# Side-chain changes in an antibody Fv against a Paraglaciecola toxin

The target was a toxin from Paraglaciecola sp. MB-3u-78, possibly one domain of it: MKYKLHQEAIEDLKEIGRYTLKHHGKNQRNIYLQGINKHFESLADMPLMGRPRNEIKEGYYSSEYKKHVIFYLIQENFIEVLGVLHETMLPERHL

The starting design was an antibody Fv: VH: QVQLKESGPGLVAPSQSLSITCTVSGFSLTDYDVHWVRQPPGKGLEWLGVIYDDDDTKYNSALMSRVSISKDNSKSQVFLKMKSLQTDDTAMYYCARLDISRTYYDEREEYWGQGTSVTVSS VL: QAVVTQESALTTSPGETVTLTCRSSTGAVGILHGANWVQEKPDHLFTGLIGGTSNRFPGVPARFSGSLIGDKAALTITGAQTEDEAIYFCALRYNGEYVFGGGTKLTVL

Folding the sequences together gives this model.
């Protein structure tokens, strides 16, 4: 199974890239973004490894990668990555 | 101290172009994004666009063909350009350092300029 | 393009709890919209209150809270004070763009 990025997720990855470049340098940015991409591929291969998030919206799933949480939908032949949020944006992180 | 200050023409004739300069101090344009927002008299806010720390831009898609944002990092200046002005482009124009990211958390401060008034009138 | 809708005006009294809402024309407001709340006082004095739906900015009084209620984002002022009389804007994220609501004029009498 393959993955596709929603436009919102593309914008999120650009933001993450700008942040990690500024705070950690080019090498760490590349490592972090490559890690996220590998995680997308893992989710595409095993879509049910993520956590169901129907309390947010029916059919949503999430999966953590380091400081970020990936939100996605499972489609017939691919997963659609909806966004990549910082973990502090999740309600359960704030209680 | 973080400050943003807008400087614009005040009065513009219909169909002409607008240029506003935002001069920033207390931070580097290579470290922070700068947004443009306008407020027509007695009305709400309208987001115009953003220039990111890496010079990439994003615009309000309803205005995209008329709006251009650029900057000079060494002069600490951000530029808003709009073309084909009409009377309904009359507004207060603001530059702002907004914290609207959902991908990082440790930059949680917002700073707004005082705004500059632009009147489009024949 | 999406339209963000807020109450045009609300009236409350000191000590009361008031809730302002923020609706999207595209459907239910969720965590991915990243609701942002800004206060405007005279003369064009803007203060950020809430980002990412519920994250209060530093220095913002604890009586301000952000949440999702039903299909809307909400700003709740618990124990309103006279200095809270202001115009309140919400903004929602769509494809990396931001759309502000029309603003709610809050009167505290």
């Amino acid at each position: 199974m393959k993955y596709k990025l929603h436009q919102e997720a593309i914008e999120d990855l650009k933001e993450i890239g700008r942040y990690t470049l500024k705070h950690h340098g080019k090498n760490q940015r590349n490592i972090y973004l490559q890690g996220i991409n590998k995680h997308f591929e893992s989710l595409a291969d095993m879509p049910l490894m993520g956590r169901p998030r129907n309390e947010i919206k029916e059919g949503y799933y999430s999966s953590e990668y380091k400081k970020h949480v990936i939100f996605y939908l499972i489609q017939e032949n691919f997963i659609e990555v909806l966004g990549v949020l910082h973990e502090t944006m999740l309600p359960e992180r704030h209680l | 101290q973080v400050q943003l200050k807008e400087s614009g023409p005040g009065l513009v004739a219909p169909s002409q172009s607008l240029s506003i300069t935002c001069t920033v101090s207390g931070f580097s344009l290579t470290d922070y994004d700068v947004h443009w927002v306008r407020q027509p008299p007695g009305k709400g806010l309208e987001w115009l666009g953003v220039i990111y720390d890496d010079d990439d831009t994003k615009y309000n898609s309803a205005l995209m063909s008329r709006v251009s944002i650029s900057k000079d990092n060494s002069k600490s200046q951000v530029f808003l350009k709009m073309k084909s002005l009409q009377t309904d482009d009359t507004a207060m124009y603001y530059c702002a350092r907004l914290d609207i990211s959902r991908t990082y958390y440790d930059e949680r401060e917002e700073y707004w300029g005082q705004g500059t008034s632009v009147t489009v009138s024949s | 393009q999406a339209v963000v809708t807020q109450e045009s005006a609300l009236t409350t009294s000191p000590g009361e709890t008031v809730t302002l809402t923020c609706r999207s024309s595209t459907g239910a407001v969720g965590i991915l919209h990243g609701a942002n709340w800004v206060q405007e006082k005279p003369d064009h004095l803007f203060t950020g209150l809430i980002g990412g739906t519920s994250n209060r900015f530093p220095g913002v009084p604890a009586r301000f809270s952000g949440s999702l209620i039903g299909d809307k984002a909400a700003l709740t002022i618990t124990g309103a004070q006279t200095e809270d009389e202001a115009i309140y804007f919400c903004a929602l994220r769509y494809n990396g763009e931001y759309v502000f609501g029309g603003g709610t004029k809050l009167t505290v009498l």

All structures and outcomes here were computed, and none has been confirmed by experiment. Heavy- and light-chain residues carry the prefixes H: and L:, target residues have no prefix, and numbering runs sequentially along each chain.

The starting Fv lay across a target helix and the neighbouring strands. In CDR-H3, H:Arg102 formed salt bridges with Glu8 and Asp12 and paired its backbone with His86, while H:Thr103 sat against Asp12, Glu15 and Ile16. From CDR-L3, L:Arg93 reached the same acidic patch. CDR-H1 and CDR-H2 met Lys22, Arg18 and Glu11. In CDR-L1, L:Leu32 rested on Tyr60, Phe71 and Leu85, and L:Ile31 on Ile56 and the loop from Met89 to Pro91. Each trial was made from, and compared with, the best design so far, called the template.

Trial 1. With H:Asp31Trp, H:Asp54Trp and H:Arg102Val, the modelled interface deteriorated sharply. The tryptophans kept their predecessors' contacts with Lys22 and Arg18. Valine retained the backbone pairing with His86 but could not form salt bridges to Glu8 and Asp12. Losing a positive charge beside these carboxylates was a plausible cause, though it was not tested alone.

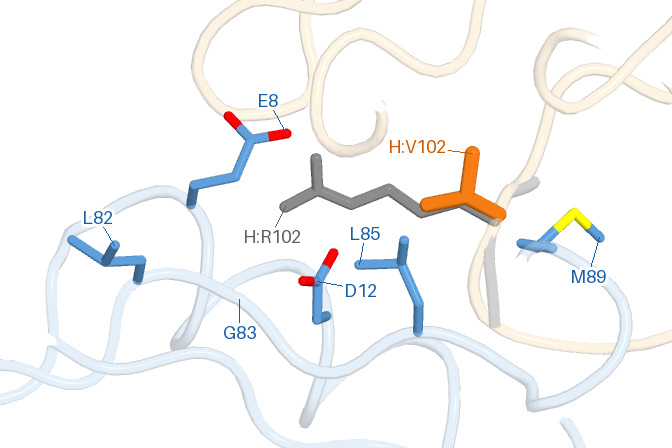
H:Arg102Val near Glu8, Asp12 and Leu85, with the old side chain gray, the new one orange and target residues blue. Only one of the repeated predictions is pictured each time, with dashes for its possible hydrogen bonds; the text follows the consensus of the predictions, so the two can differ.

Trial 2. H:Thr103Tyr, H:Tyr104Phe and L:Leu32Val together scored far below the template. Tyrosine at H:103 lost threonine's hydrogen bonds to Glu15 and His68, and the ring at H:104 moved from Tyr19 to Met89. The shorter L:Val32 still met Leu85 but no longer reached Tyr60 or Phe71. Both polar and hydrophobic fit seemed to suffer.

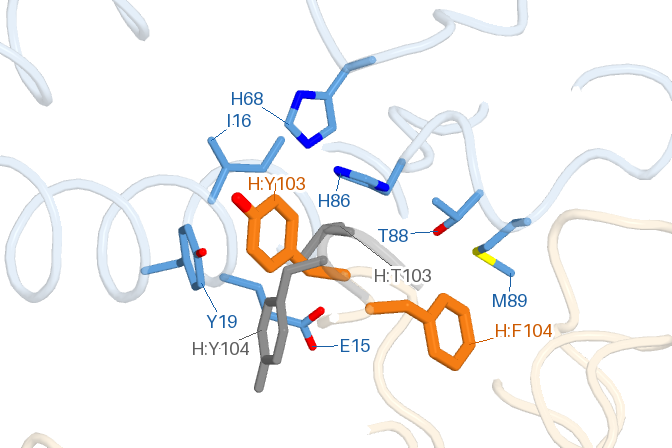
H:Thr103Tyr and H:Tyr104Phe with Glu15, Tyr19, His68 and Met89.

Trial 3. The combination of H:Tyr52Ala, H:Ser101Asp and L:Gly96Phe came out far behind in the prediction. The variant could not be placed reliably, so only the old contacts offered clues. Alanine removed a ring that had lain against Arg18, aspartate put a negative charge where serine had bonded to Glu15, and phenylalanine added bulk where glycine's backbone had bonded to Glu8.

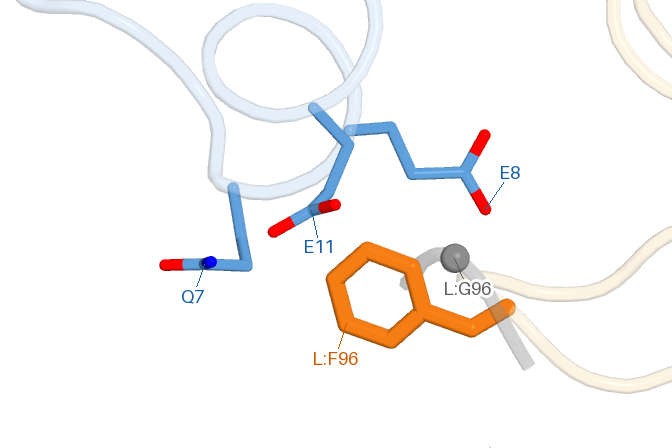
L:Gly96Phe beside Gln7, Glu8 and Glu11.

Trial 4. H:Asp106Tyr, H:Glu107Arg and L:Tyr94Arg left the modelled interface essentially unchanged. The hydrogen bond from H:Asp106 to Tyr19 and the salt bridge from H:Glu107 to Lys22 both vanished, while L:Arg94 gained a backbone hydrogen bond to Glu8. Either the lost contacts mattered little or the gain offset them. The template was kept.

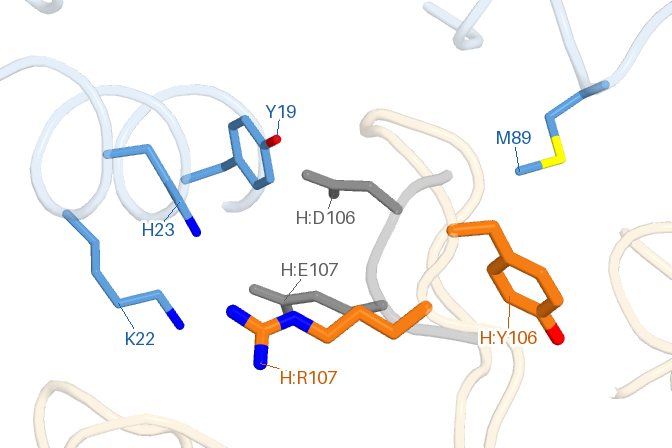
H:Asp106Tyr and H:Glu107Arg near Tyr19 and Lys22.

Trial 5. After H:Asp54Glu, H:Asp56Leu and H:Arg102Phe, the design scored far below the template. No dependable binding position emerged. Both aspartates had been near Arg18, but the more suspect change was the phenylalanine, whose neutral ring could not replace arginine's charge pairing with Glu8 and Asp12.

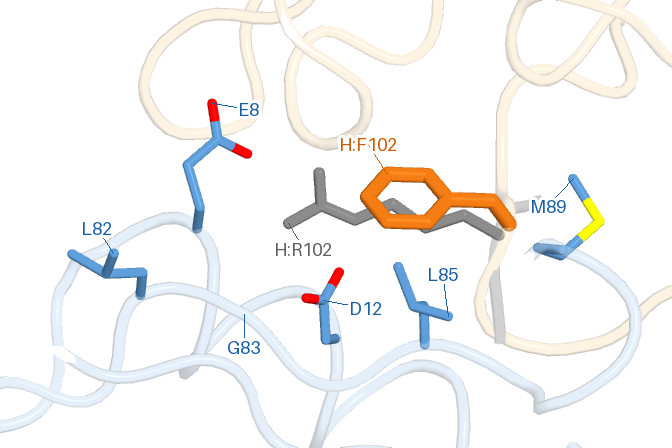
H:Arg102Phe with Glu8, Asp12 and Leu85.

Trial 6. The modelled interface improved with H:Arg108Glu and L:Thr53Ile. Neither original residue had held a consistent contact with the target, nor did the new glutamate. Isoleucine only grazed Met89, a reasonable neighbour for a hydrophobic side chain, so the contacts did little to explain the gain. Both changes entered the template.

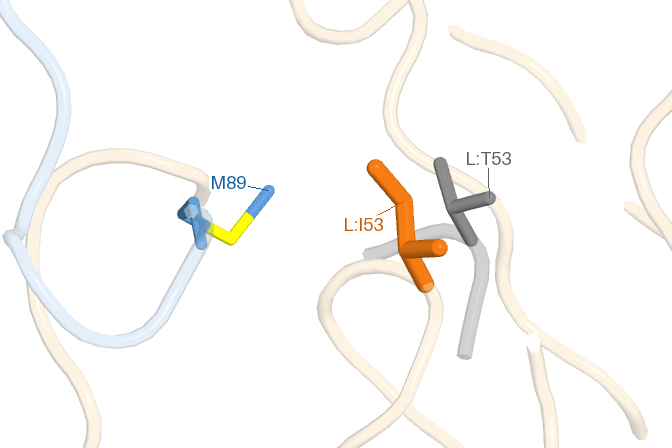
L:Thr53Ile beside Met89.

Trial 7. Pairing H:Thr103Leu with L:Gly52Thr put the design far behind in the prediction. Leucine extended to Val84 and Leu85, and the new threonine settled against Met89. However, H:103 lost its hydrogen bonds to Glu15 and His68. Added hydrophobic contact apparently could not make up for a small residue that suited this partly polar site.

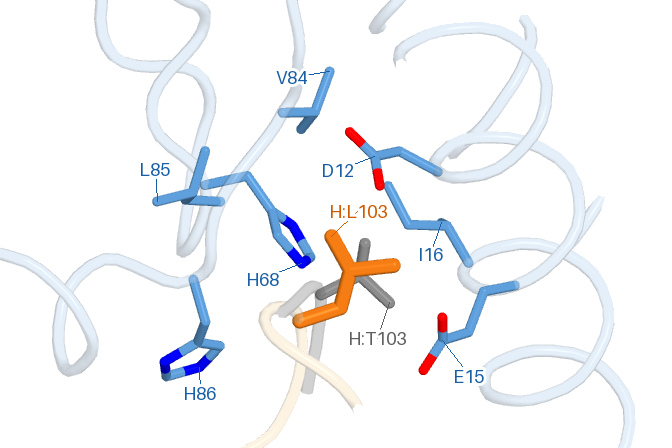
H:Thr103Leu among Glu15, Ile16, His68, Val84 and Leu85.

Trial 8. H:Tyr105Pro, L:Ile31Glu and L:Glu97Gln scored above the template. L:Glu31 gave up contacts with Phe71, Leu85 and Met89, but stayed against Ile56 and Leu90 and formed a salt bridge with the target's Arg93. Proline lay against His86, where tyrosine had met Thr88, and may have stiffened CDR-H3. L:Gln97 made no lasting contact, while L:Ile53 now rested on Pro91. The separate contributions were unresolved, and all three changes were carried forward.

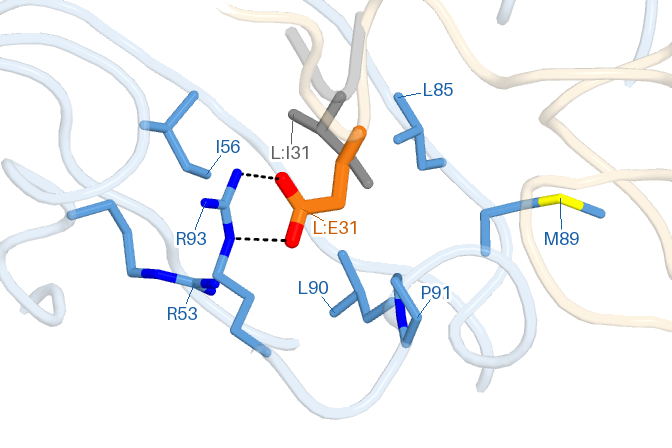
L:Ile31Glu with the target's Ile56, Leu90, Pro91 and Arg93.

Trial 9. A large deterioration of the modelled interface followed H:Asp54Leu, H:Ser101Met and L:Arg93Phe. The prediction did not settle on a trustworthy arrangement. In the template, H:Asp54 had paired with Arg18, H:Ser101 had bonded to Glu15, and L:Arg93 had bridged Glu8, Asp12 and Glu15. Hydrophobic replacements probably served this charged helix face poorly.

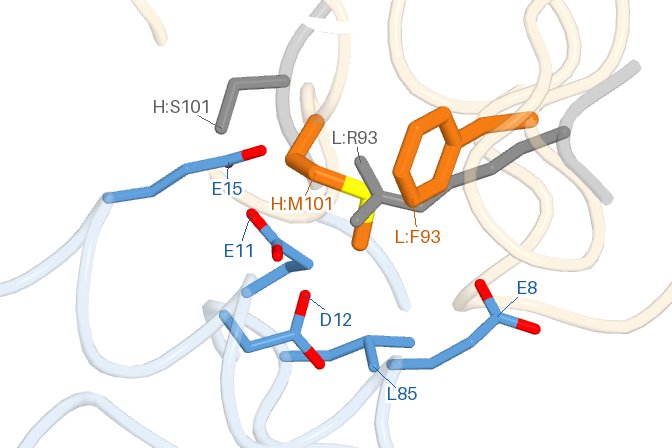
L:Arg93Phe and H:Ser101Met, laid onto the earlier design's pose, near Glu8, Asp12 and Glu15.

Trial 10. The variant carrying H:Asp56Ser, H:Asp106Glu and L:Leu32Val came out far behind in the prediction. Serine gave up a salt bridge to Arg18, and H:Glu106 only brushed Tyr19 and His23. Valine again kept just Leu85, losing Tyr60, Phe71 and Leu82. The repeated pattern suggested that this hydrophobic patch needed leucine's reach.

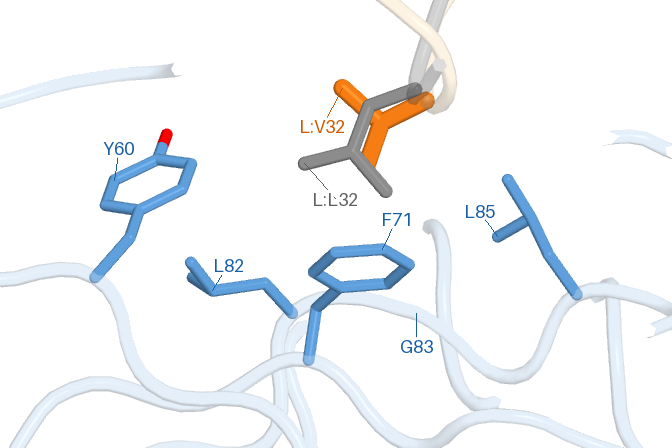
L:Leu32Val facing Tyr60, Phe71, Leu82 and Leu85.

Trial 11. H:Arg102Trp, L:Asn55His and L:Arg93Lys scored far below the template. Tryptophan lay against Leu85 and Met89 and kept the backbone pairing with His86, but the salt bridges from H:102 were gone. Lysine held Asp12 and Glu15 while letting go of Glu8, and histidine lost asparagine's hydrogen bond to the Thr88 backbone. An underserved acidic patch was the likeliest explanation.

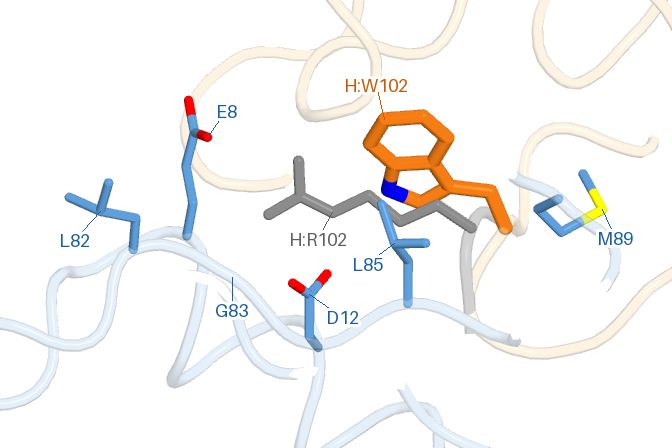
H:Arg102Trp with Glu8, Asp12, Leu85 and Met89.

Trial 12. With H:Ser101Arg, H:Asp106Ser and L:Tyr94Ser, the design came out ahead in the prediction. Arginine traded serine's hydrogen bond for side-chain contact along Glu15 and Tyr19. It formed no salt bridge, though its charge may have suited the acidic surroundings better than the aspartate or methionine tried earlier. The new serines made no persistent contacts. H:Arg102 lost its bridge to Glu8 but gained a hydrogen bond to the Leu82 backbone. The three changes joined the template as a group.

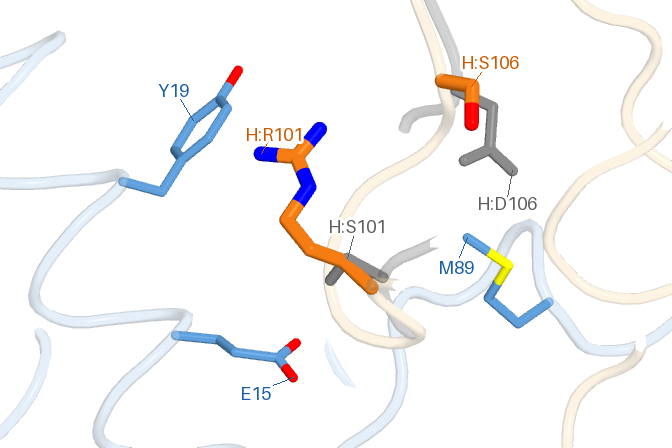
H:Ser101Arg and H:Asp106Ser near Glu15, Tyr19 and Met89.

Trial 13. The modelled interface deteriorated greatly under H:Thr103Ser and L:Arg93Glu. Serine preserved the hydrogen bonds to Glu15 and His68, with somewhat less close contact. Glutamate abolished the salt bridges from L:93 and placed a negative charge next to Glu8. The charge reversal probably dominated, leaving serine's own effect uncertain.

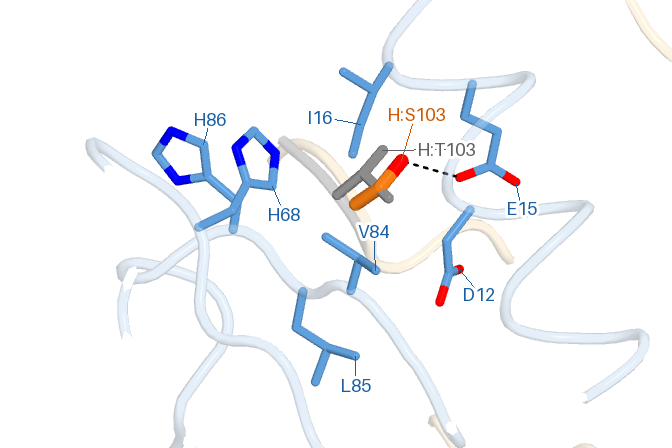
H:Thr103Ser among Asp12, Glu15, Ile16 and His68.

Trial 14. H:Tyr32Phe, L:Ile53Leu and L:Ser94Asp scored about level with the template, which was retained. Phenylalanine skimmed Lys22 as tyrosine had, leucine took over the contact with Pro91, and aspartate had only a marginal contact with Glu8. These peripheral positions seemed to tolerate modest substitutions.

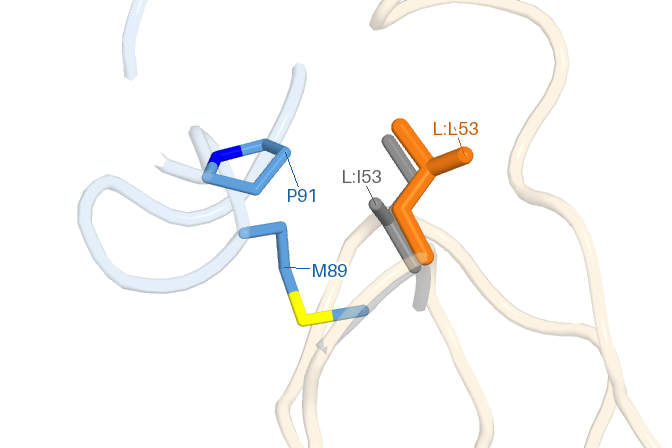
L:Ile53Leu beside Met89 and Pro91.

Trial 15. H:Tyr52Gln, H:Arg102Ser and L:Arg93His fell far behind in the prediction. Glutamine left Arg18 to form hydrogen bonds with Glu11 and Lys14. Serine and histidine, however, made only glancing contacts, and the arginines' salt bridges disappeared along with the backbone pairing to His86. New polar contacts elsewhere apparently could not replace that network.

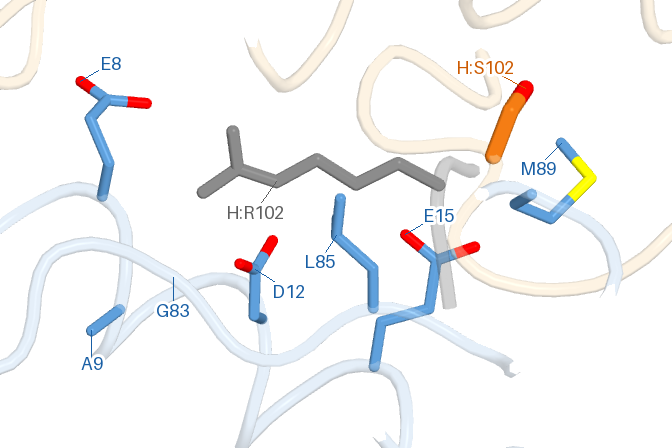
H:Arg102Ser with Glu8, Asp12, Glu15, Leu85 and Met89.

Trial 16. Introducing H:Thr103Trp, H:Tyr104Ala and L:Ser94Arg made the modelled interface deteriorate steeply. Tryptophan kept hydrogen bonds to Glu15 and His68 but shifted from Asp12 toward Tyr19, so those bonds alone were not enough. Alanine vacated the space that tyrosine had filled among Ile16, Tyr19, His68 and His86, and L:Arg94 scarcely reached Glu8. A poorer shape match was the probable cost.

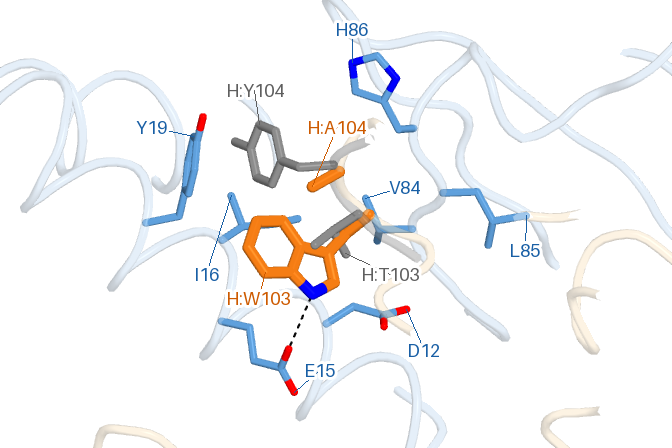
H:Thr103Trp and H:Tyr104Ala with Glu15, Ile16, Tyr19 and His86.

Trial 17. The design with H:Pro105Leu, L:Arg93Lys and L:Asn95Tyr scored below the template. Lysine kept only the bridge to Glu15, perhaps because its single amine could not span the carboxylates as arginine's broad guanidinium had. Leucine met Thr88 instead of His86, and H:Tyr104 also lost contact with His86. A new backbone hydrogen bond from L:Tyr95 to Glu8 evidently did not compensate.

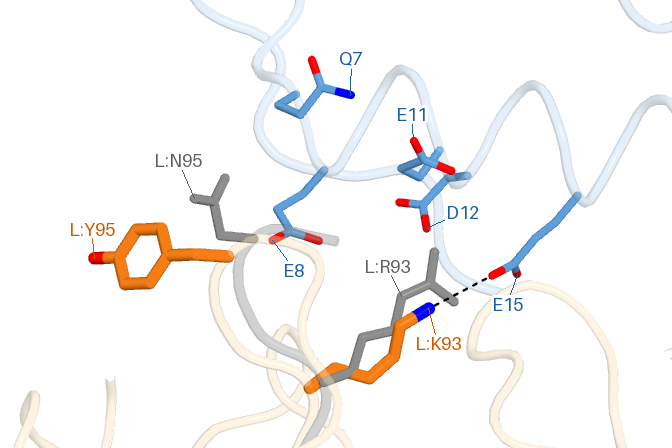
L:Arg93Lys and L:Asn95Tyr near Glu8, Asp12 and Glu15.

Trial 18. H:Tyr104Val, L:Leu32Val and L:Arg93Asn came out far behind in the prediction. H:Val104 kept only Tyr19, L:Val32 withdrew from most of its hydrophobic patch, and neutral asparagine formed no salt bridges. L:Glu31 also lost its pairing with the target's Arg93. With several sites disturbed at once, no single change could be blamed.

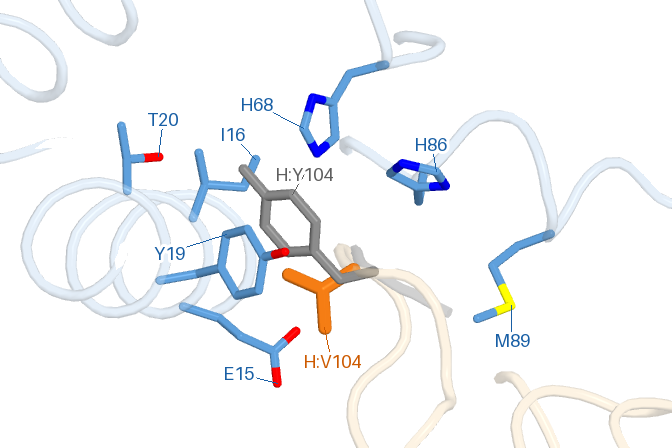
H:Tyr104Val among Ile16, Tyr19, His68 and His86.

The best design overall came from trial 12. It carried H:Ser101Arg, H:Tyr105Pro, H:Asp106Ser, H:Arg108Glu, L:Ile31Glu, L:Thr53Ile, L:Tyr94Ser and L:Glu97Gln, and scored far above the starting design, with a confidently predicted interface.

Its sequence was: VH: QVQLKESGPGLVAPSQSLSITCTVSGFSLTDYDVHWVRQPPGKGLEWLGVIYDDDDTKYNSALMSRVSISKDNSKSQVFLKMKSLQTDDTAMYYCARLDIRRTYPSEEEEYWGQGTSVTVSS VL: QAVVTQESALTTSPGETVTLTCRSSTGAVGELHGANWVQEKPDHLFTGLIGGISNRFPGVPARFSGSLIGDKAALTITGAQTEDEAIYFCALRSNGQYVFGGGTKLTVL

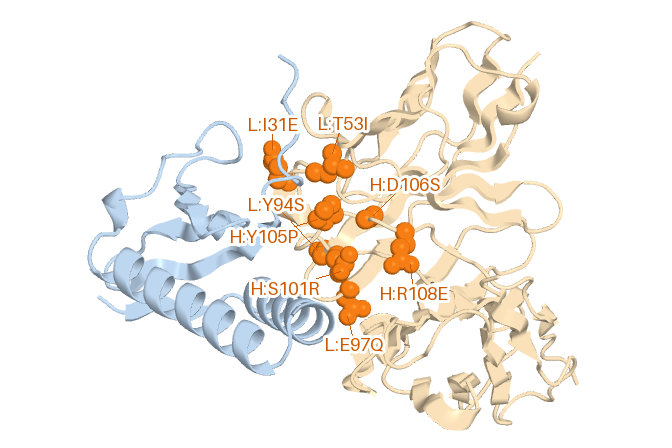
The whole final complex, with the target pale blue, the binder pale orange and side chains that differ from the start as orange spheres.

Since changes were always made in groups, the preferences at single positions remained inferences. Above all, the predictions favored arginines at H:102 and L:93, facing the acidic patch of Glu8, Asp12 and Glu15. Every variant that replaced either one fell behind, even with lysine at L:93. They also favored a small, hydroxyl-bearing threonine at H:103, tyrosine at H:104 among Ile16, Tyr19, His68 and His86, and leucine at L:32 to reach Tyr60, Phe71, Leu82 and Leu85.

Around that core, the favored design placed arginine at H:101 along Glu15 and Tyr19, proline at H:105 against His86, glutamate at L:31 toward the target's Arg93, and an aliphatic side chain at L:53 on Pro91. It kept tyrosine and aspartates in CDR-H2 around Arg18, while H:106 and L:94 appeared more permissive. The predictions argued against acidic or hydrophobic replacements for the central arginines, extra bulk at H:103, and shorter side chains at H:104 or L:32.